# Mutating a nanobody against a Phyllobacterium DUF6894 protein

The target was a DUF6894 domain-containing protein from Phyllobacterium.

Target sequence: MPLFRFVFDEGEGLDAITPIAFPDHEAAIDAAHKAAKESLIDAVIEGYDPTTWVVRIYNEPGELLKTIFVSDLLRTKTE

Starting nanobody, numbered sequentially along the chain: QVQLQESGGGLVQPGGSLRLSCAASGTRGRIRYMGWYRQAPGKERELVASIFSSALINYAESVEGRFTISRDNVKNTLYLQMNSLKPEDTAMYYCRDEKYESWGQGTQVTVSS

Backbone model:
């Protein structure tokens, strides 16, 4: 199973890297969307502004596969 | 300022179980990016488990399948369920807030017959 790295950027420049195995990059991206949703919920509860927050997914060699903008989750709910 | 206090360590026989707790206080919000580390005498401190999301949990190979990390955002508490304990698991166990890079004072786990 390939390894993926996840970086959480919440505007303060604090990044965390957790190499985790997923069957493919689609599964890793799905997990990152769930993590971004949790970050949005926490921001609402705590009163933070998440408009600059992102979750980035890298493959094992270090290539960027996806950037998930936490604020994009808000736009899908405003219709 | 985040203050972390571990508890639940102790002396246990091989094959036994312990549940460690890490209570967080002084935080401005809910605990989010957390980890458990351990340090045996004469060894470097090593990662045991980390939780960055309910979908993003990592374990050291030596504990995978035996240990389970979890968190309770209502109680603001991090847990480590430790099953099938071995003498090699003997160490001081520390929780860490990965965002603020804060450590607890540690709780001793000793696995001995």
């Amino acid at each position: 199973m390939p390894l993926f790295r996840f970086v959480f950027d919440e505007g303060e420049g604090l990044d965390a890297i957790t190499p985790i195995a997923f069957p493919d990059h689609e599964a890793a991206i799905d997990a990152a969307h769930k993590a971004a949703k949790e970050s949005l919920i926490d921001a609402v509860i705590e009163g933070y502004d998440p408009t600059t927050w992102v979750v980035r997914i890298y493959n094992e060699p270090g290539e960027l596969l996806k950037t998930i903008f936490v604020s994009d989750l808000l736009r899908t709910k405003t219709e | 300022q985040v203050q972390l206090q571990e508890s639940g360590g102790g002396l246990v026989q091989p094959g036994g179980s312990l549940r460690l707790s890490c209570a967080a206080s002084g935080t401005r919000g809910r605990i989010r990016y957390m980890g458990w580390y351990r340090q045996a005498p004469g060894k470097e401190r090593e990662l045991v488990a980390s939780i960055f999301s309910s979908a993003l949990i990592n374990y050291a190979e030596s504990v995978e399948g035996r240990f389970t990390i979890s968190r309770d955002n209502v109680k603001n508490t991090l847990y480590l369920q430790m099953n099938s304990l071995k003498p090699e698991d003997t160490a001081m166990y520390y929780c860490r807030d990965e965002k603020y890079e804060s450590w607890g004072q540690g709780t001793q786990v000793t696995v001995s017959s």

All structures and binding effects described here came from computation, not experiment.

## Position 56 and the CDR1 loop

The first variant carried Arg28Glu + Arg32Gly + Leu56Arg. Nanobody Arg28 grazed target Glu46, Arg32 formed salt bridges with target Glu10 and Asp42, and Leu56 lay among target Phe6, Phe8, Ile20, Phe22 and Ala35. The variant ranked far below the parent sequence, here the starting nanobody, and gave no reliable binding geometry. Removing salt bridges while placing a charge in a hydrophobic pocket probably contributed.

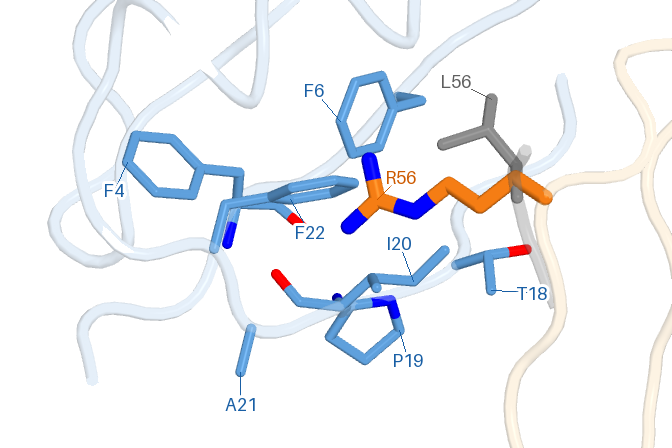
Leu56Arg overlaid on the parent pose near target Phe6, Ile20 and Phe22, with the old side chain gray, the new one orange and target residues blue. Dashes in these pictures mark polar contacts in a single prediction; only those that persist from model to model count as bonds in the text.

In Arg30Phe + Leu56Phe, the pocket leucine was replaced along with an arginine that paired with target Asp42 and touched Ile45 and Glu46. Binding was predicted to be weaker. Phe30 met target Glu46 and Tyr48 but could form no salt bridge, while Phe56 filled the pocket. The nanobody moved, separating its Tyr33 from target Phe8 and Glu10.

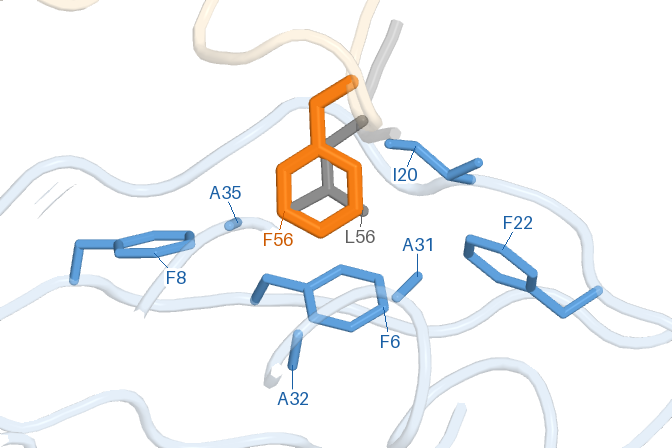
Leu56Phe among target Phe6, Phe8, Ile20, Phe22 and Ala35.

Tyr33Leu + Leu56Phe combined the same pocket mutation with removal of a tyrosine that rested against target Phe8 and hydrogen-bonded to Glu10. It ranked much lower. In an altered pose, Leu33 only brushed target Ala16, and Phe56 reached Ile17 but missed Phe22. The tyrosine's contacts had apparently been lost without adequate replacement.

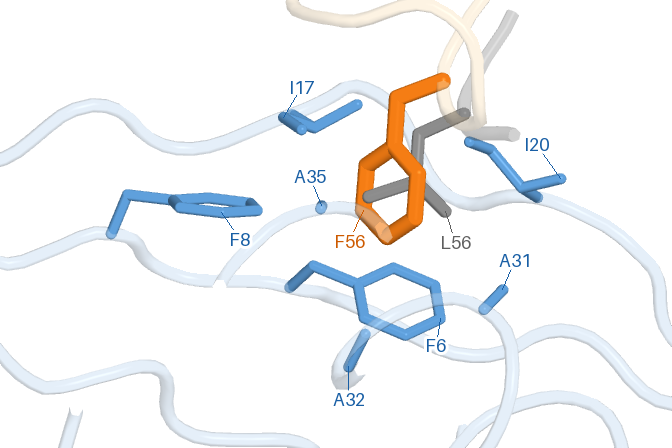
Leu56Phe with target Phe6, Phe8, Ile17 and Ile20.

Gly29Ser + Leu56Lys changed a glycine at the fringe of target Glu46 and, again, the pocket leucine. The pair was predicted to be strongly deleterious, and no dependable complex emerged. Burying a charged lysine among nonpolar side chains was the likelier cause.

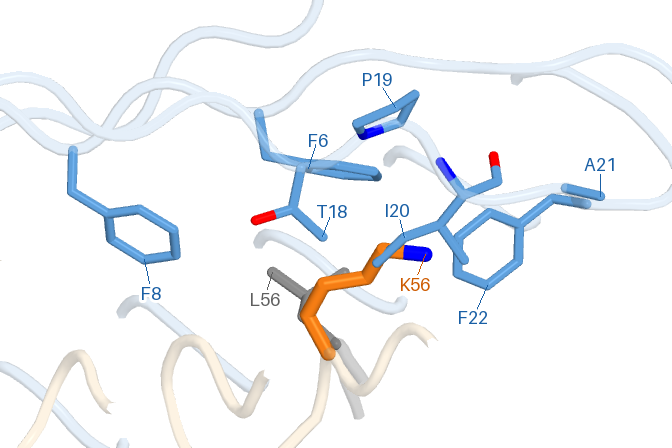
Leu56Lys superimposed on the parent pose beside target Phe6, Phe8, Ile20 and Phe22.

## The target's helix and neighboring strands

Arg30Phe + Arg32Tyr + Ser54Gly replaced both arginines that paired with target Asp42, plus a serine hydrogen-bonded to target Glu38. Predicted binding was much weaker. The nanobody repositioned, with Phe30 against target Asp42, Glu46 and Tyr48, Tyr32 making only faint contacts, and Gly54 holding none consistently. This acidic surface seemed to need charged or polar partners.

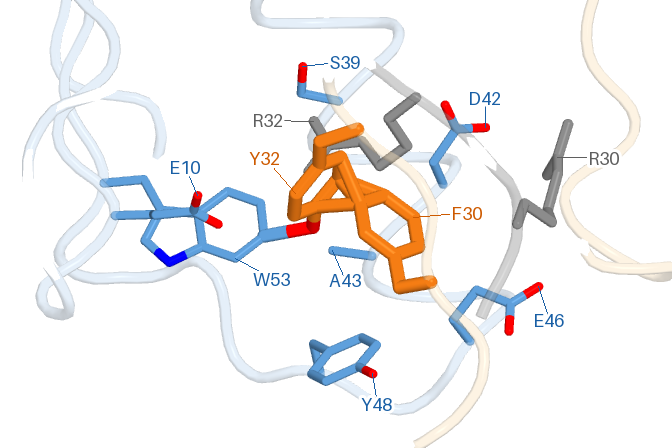
Arg30Phe and Arg32Tyr near target Glu10, Ser39, Asp42, Glu46 and Tyr48.

Next came Tyr33Val + Ser50Gln + Asn58Tyr. Tyr33 contacted target Phe8 and Glu10, Ser50 scarcely reached target Thr18, and Asn58 lay against that threonine. The variant ranked higher and became the parent sequence. Val33 and Gln50 both met target Ile17, and Gln50 hydrogen-bonded to Thr18, including its backbone, while Tyr58 kept the Thr18 contact. As the pose adjusted, nanobody Arg30 traded target Asp42 for Glu10 and reached Tyr48 and Trp53. The longer glutamine may have supplied an anchor that Tyr33Leu had lacked, although no mutation was tested alone.

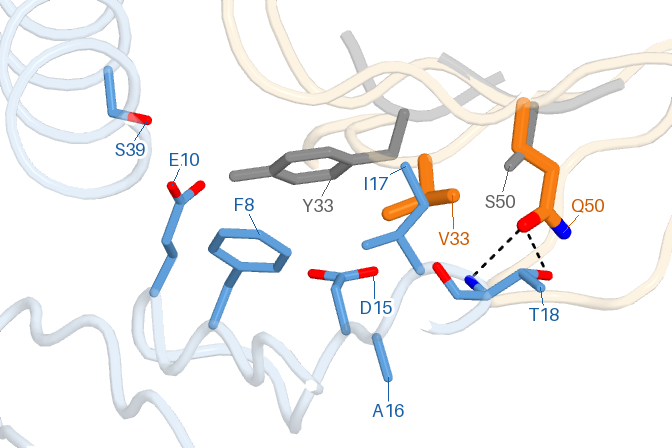
Tyr33Val and Ser50Gln near target Phe8, Glu10, Ile17 and Thr18.

Phe52Tyr + Ser53Ile + Leu56Ile altered three residues touching target Ala35, with Phe52 also against Phe8 and Leu56 in its pocket. Together they were predicted to be deleterious. Tyr52 added hydrogen bonds to target Glu10 and Ser39, and Ile53 reached Glu38, but Ile56 lost Ile20 and Phe22. Isoleucine branches closer to the backbone than leucine and may have filled the pocket less well.

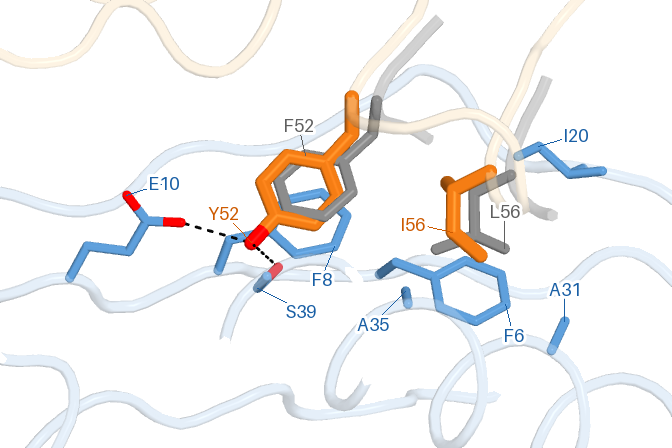
Leu56Ile and Phe52Tyr with target Phe6, Phe8, Glu10, Ala35 and Ser39.

Ser54Thr + Leu56Phe + Tyr100Trp enlarged the serine bonded to target Glu38, the pocket leucine and a CDR3 tyrosine that skimmed target Glu12. This variant ranked far lower and could not be placed with confidence. Crowding was possible, but no contacts were available to identify the cause.

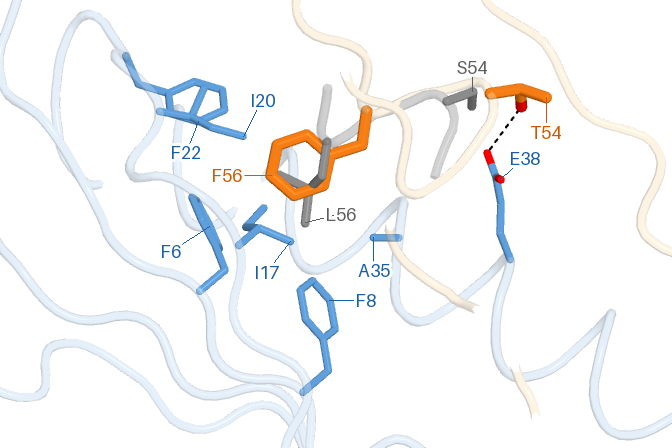
Leu56Phe and Ser54Thr near target Phe6, Phe8, Phe22 and Glu38.

## Around target Phe8, Asp15 and Ile17

In Gly29Lys + Arg32Leu + Phe52Leu, the outgoing glycine lay marginally near target Glu12 and Tyr48, the arginine paired with Glu10 and Asp42, and the phenylalanine touched Phe8 and Ala35. Predicted to bind more tightly, this variant became the parent sequence. Leu32 settled against target Phe8 and Asp15, Leu52 against Phe8 and Ile17, and Lys29 stayed peripheral. Nanobody Arg30 now bridged both target Glu10 and Asp42 and hydrogen-bonded to Ser39. One arginine thus appeared able to serve the acidic patch, freeing position 32 for nonpolar contact.

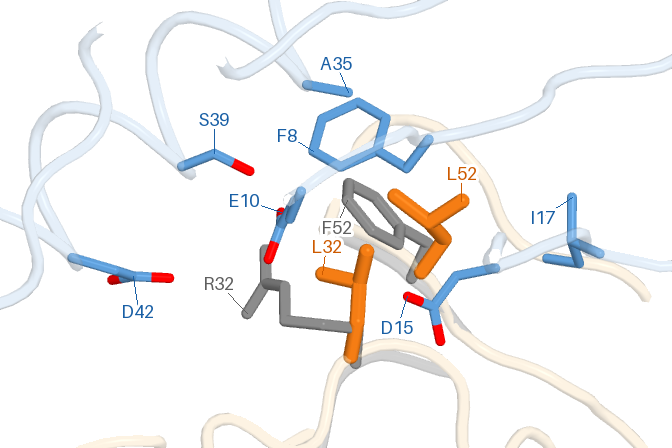
Arg32Leu and Phe52Leu with target Phe8, Glu10, Asp15, Ile17 and Asp42.

Leu32Tyr + Lys99Arg replaced that new leucine and a CDR3 lysine that paired with target Asp15 and hydrogen-bonded to the Glu12 backbone. The combination was predicted to be roughly neutral, so the parent sequence was kept. Arg99 formed salt bridges with target Glu10 and Asp15, but Tyr32 lost Phe8, and nanobody Arg30 lost its bonds to target Ser39 and Asp42. Gains and losses may have canceled.

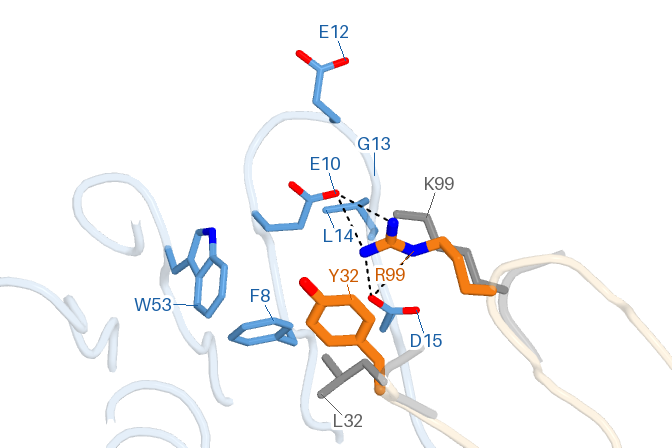
Lys99Arg and Leu32Tyr near target Phe8, Glu10, Glu12 and Asp15.

Gln50Ile + Lys99Tyr exchanged the glutamine bonded to target Thr18 and the lysine paired with target Asp15. Binding was predicted to be far weaker, with no trustworthy pose. Isoleucine cannot make side-chain hydrogen bonds and tyrosine lacks a positive charge, so two polar anchors were probably lost together.

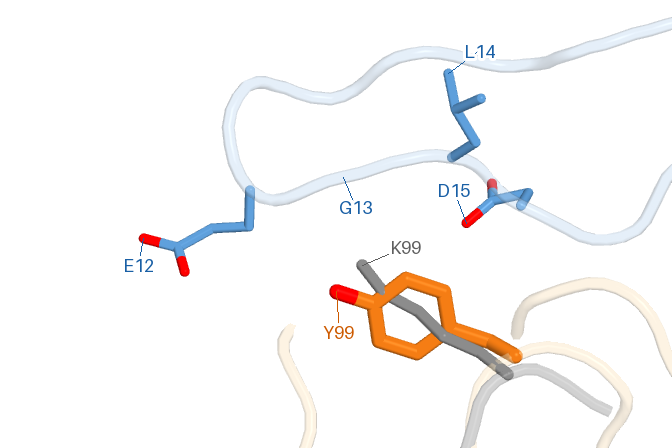
Lys99Tyr beside target Glu12, Gly13, Leu14 and Asp15.

Leu56Phe + Tyr58Ile changed the pocket leucine and the tyrosine lying across target Ile17 and Thr18. It ranked much lower. Phe56 gained target Ile17 and Ala32 but lost Phe22, while Ile58 kept the tyrosine's partners and added Ile20. These modest differences did not explain so large a drop.

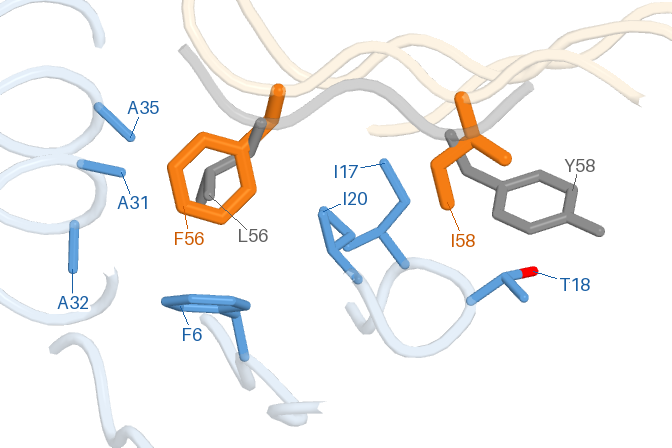
Leu56Phe and Tyr58Ile among target Phe6, Ile17, Thr18 and Ile20.

Arg30Tyr + Leu32Ile + Leu56Pro altered the arginine bridging target Glu10 and Asp42, the leucine against Phe8 and Asp15, and the pocket residue. The set was predicted to be severely deleterious, and the complex was too uncertain to interpret. Tyrosine could not preserve the salt bridges, and proline may have distorted CDR2.

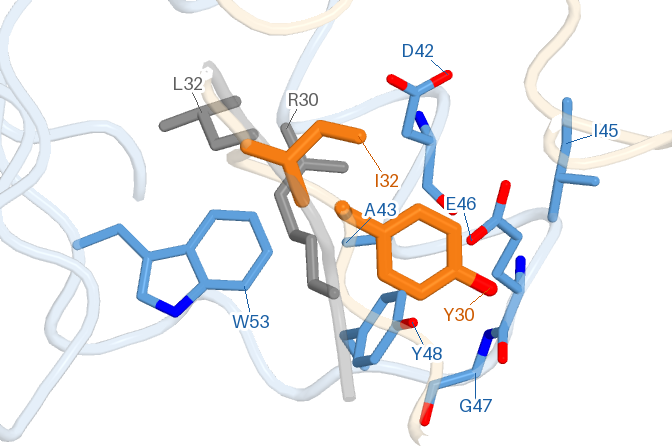
Arg30Tyr and Leu32Ile laid onto the parent pose near target Asp42, Glu46, Tyr48 and Trp53.

Leu32Tyr + Val33Tyr + Gln50Ser restored the starting residues at positions 33 and 50. The outgoing residues had covered target Phe8 and the stretch from Asp15 to Thr18. The variant ranked far lower. Tyr33 recovered its hydrogen bond to target Glu10 and Tyr32 met Asp42, but Ser50 lost Thr18. The nanobody was displaced, and its Arg30 left target Glu10, Ser39 and Tyr48. This suggested that positions 33 and 50 helped set the orientation of the whole nanobody.

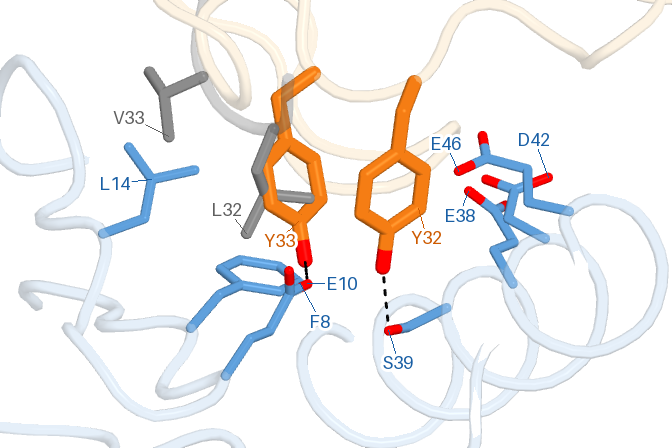
Val33Tyr and Leu32Tyr with target Phe8, Glu10, Leu14 and Asp42.

## The CDR2 loop and adjoining contacts

Leu56Gln + Lys99Thr replaced the pocket leucine and the partner of target Asp15. Much weaker binding was predicted, and no convincing arrangement was found. A polar amide presumably suited the pocket poorly, while threonine offered neither the reach nor the charge of lysine.

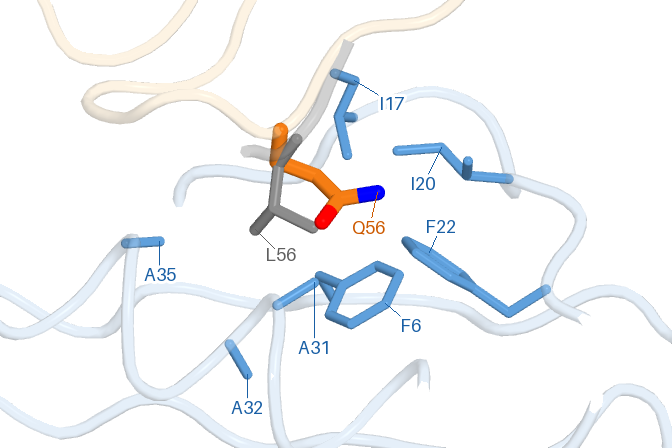
Leu56Gln overlaid on the parent pose among target Phe6, Ile20, Phe22 and Ala35.

In Leu32Tyr + Val33Gly + Ile51Phe, the original leucine touched target Phe8 and Asp15, the valine spanned Asp15 to Ile17, and the isoleucine only grazed Ile17. The variant ranked lower. Tyr32 hydrogen-bonded to target Glu10, but Gly33 made little contact and Phe51 none that persisted. Nanobody Arg30 also lost target Ser39, Tyr48 and Trp53. Because Leu32Tyr had appeared in a neutral variant, removal of the valine side chain was a plausible cause, though Phe51 could not be excluded.

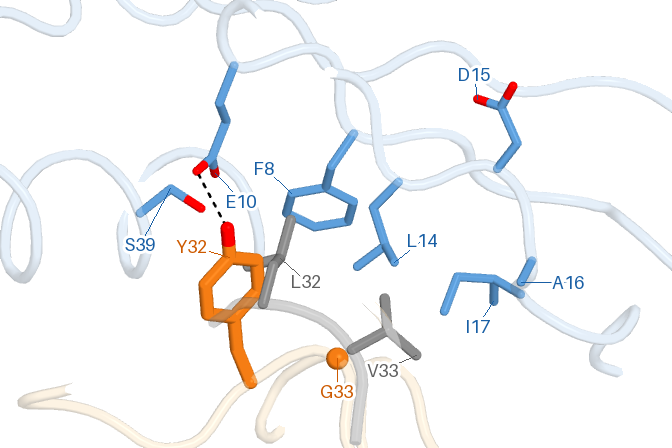
Leu32Tyr and Val33Gly near target Phe8, Glu10, Leu14, Asp15 and Ile17.

Ala55Thr + Leu56Asn changed an alanine nestled against target Ala31 and Lys34, together with the neighboring pocket leucine. The pair was predicted to be highly deleterious and left the binding mode unresolved. Asparagine is short and polar for that pocket, and threonine may have crowded the target helix.

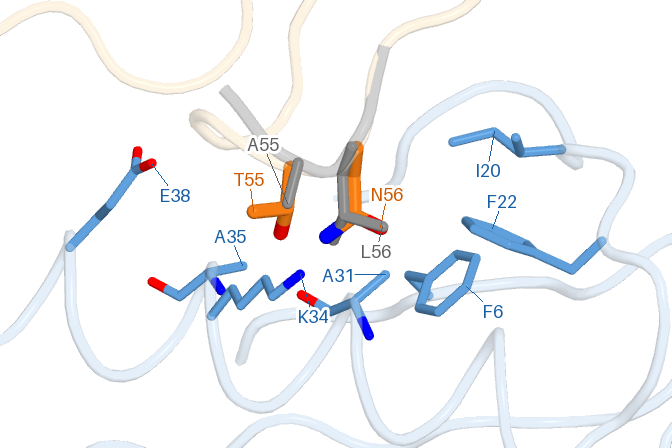
Leu56Asn and Ala55Thr superimposed on the parent pose near target Phe6, Phe22, Ala31, Lys34 and Ala35.

Lys29Arg + Ser54Arg replaced a lysine that brushed target Tyr48 and the serine hydrogen-bonded to target Glu38. The variant ranked higher and was carried forward. Arg54 preserved the backbone hydrogen bond, lay along Glu38 and added a salt bridge to it, while nanobody Leu56 regained target Phe8. Since Arg29 remained peripheral, the new charge pair was the likelier source of the gain, though it was not isolated.

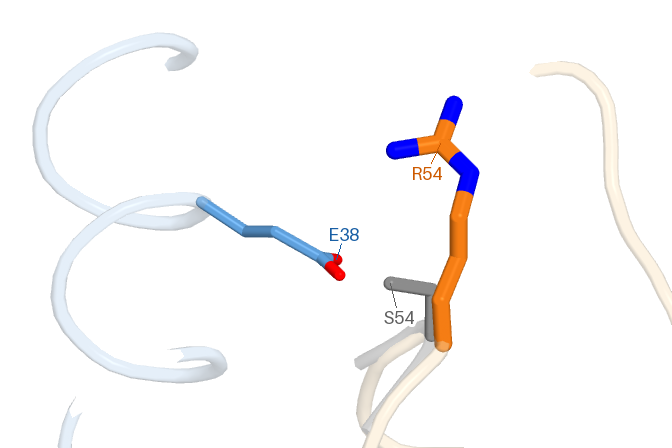
Ser54Arg beside target Glu38.

## What the target wants from a binder

That last variant was the best overall. It ranked far above the starting nanobody, had a confidently predicted interface, and carried Gly29Arg + Arg32Leu + Tyr33Val + Ser50Gln + Phe52Leu + Ser54Arg + Asn58Tyr.

Final sequence: QVQLQESGGGLVQPGGSLRLSCAASGTRRRILVMGWYRQAPGKERELVAQILSRALIYYAESVEGRFTISRDNVKNTLYLQMNSLKPEDTAMYYCRDEKYESWGQGTQVTVSS

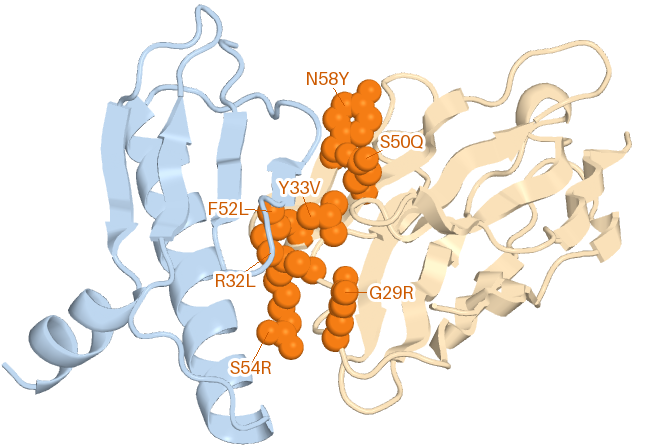
The final complex, with the target pale blue, the nanobody pale orange and side chains that differ from the start as orange spheres.

The predictions favored a hydrophobic center on the nanobody. Leu56 filled the pocket formed by target Phe6, Phe8, Ile20, Phe22, Ala31 and Ala35, with small Ala55 against the helix. Leu32 and Leu52 covered target Phe8, and a compact valine was retained at position 33. Along the target strand, the preferred residues were Gln50, for hydrogen bonds to Thr18, and Tyr58, lying across Ile17 and Thr18.

Around that center, the predictions favored positive side chains matched to the target's acids: Arg30 for Glu10 and Asp42, Arg54 for Glu38, and lysine, or possibly arginine, at position 99 for Asp15.

They disfavored removing the charge at position 30 or 99, losing the hydrogen bonds of Gln50, and above all replacing Leu56. Every variant changed at position 56 ranked lower, and charged, polar or proline residues there never yielded a reliable complex. Because mutations always came in groups, each of these single-position preferences remained an inference.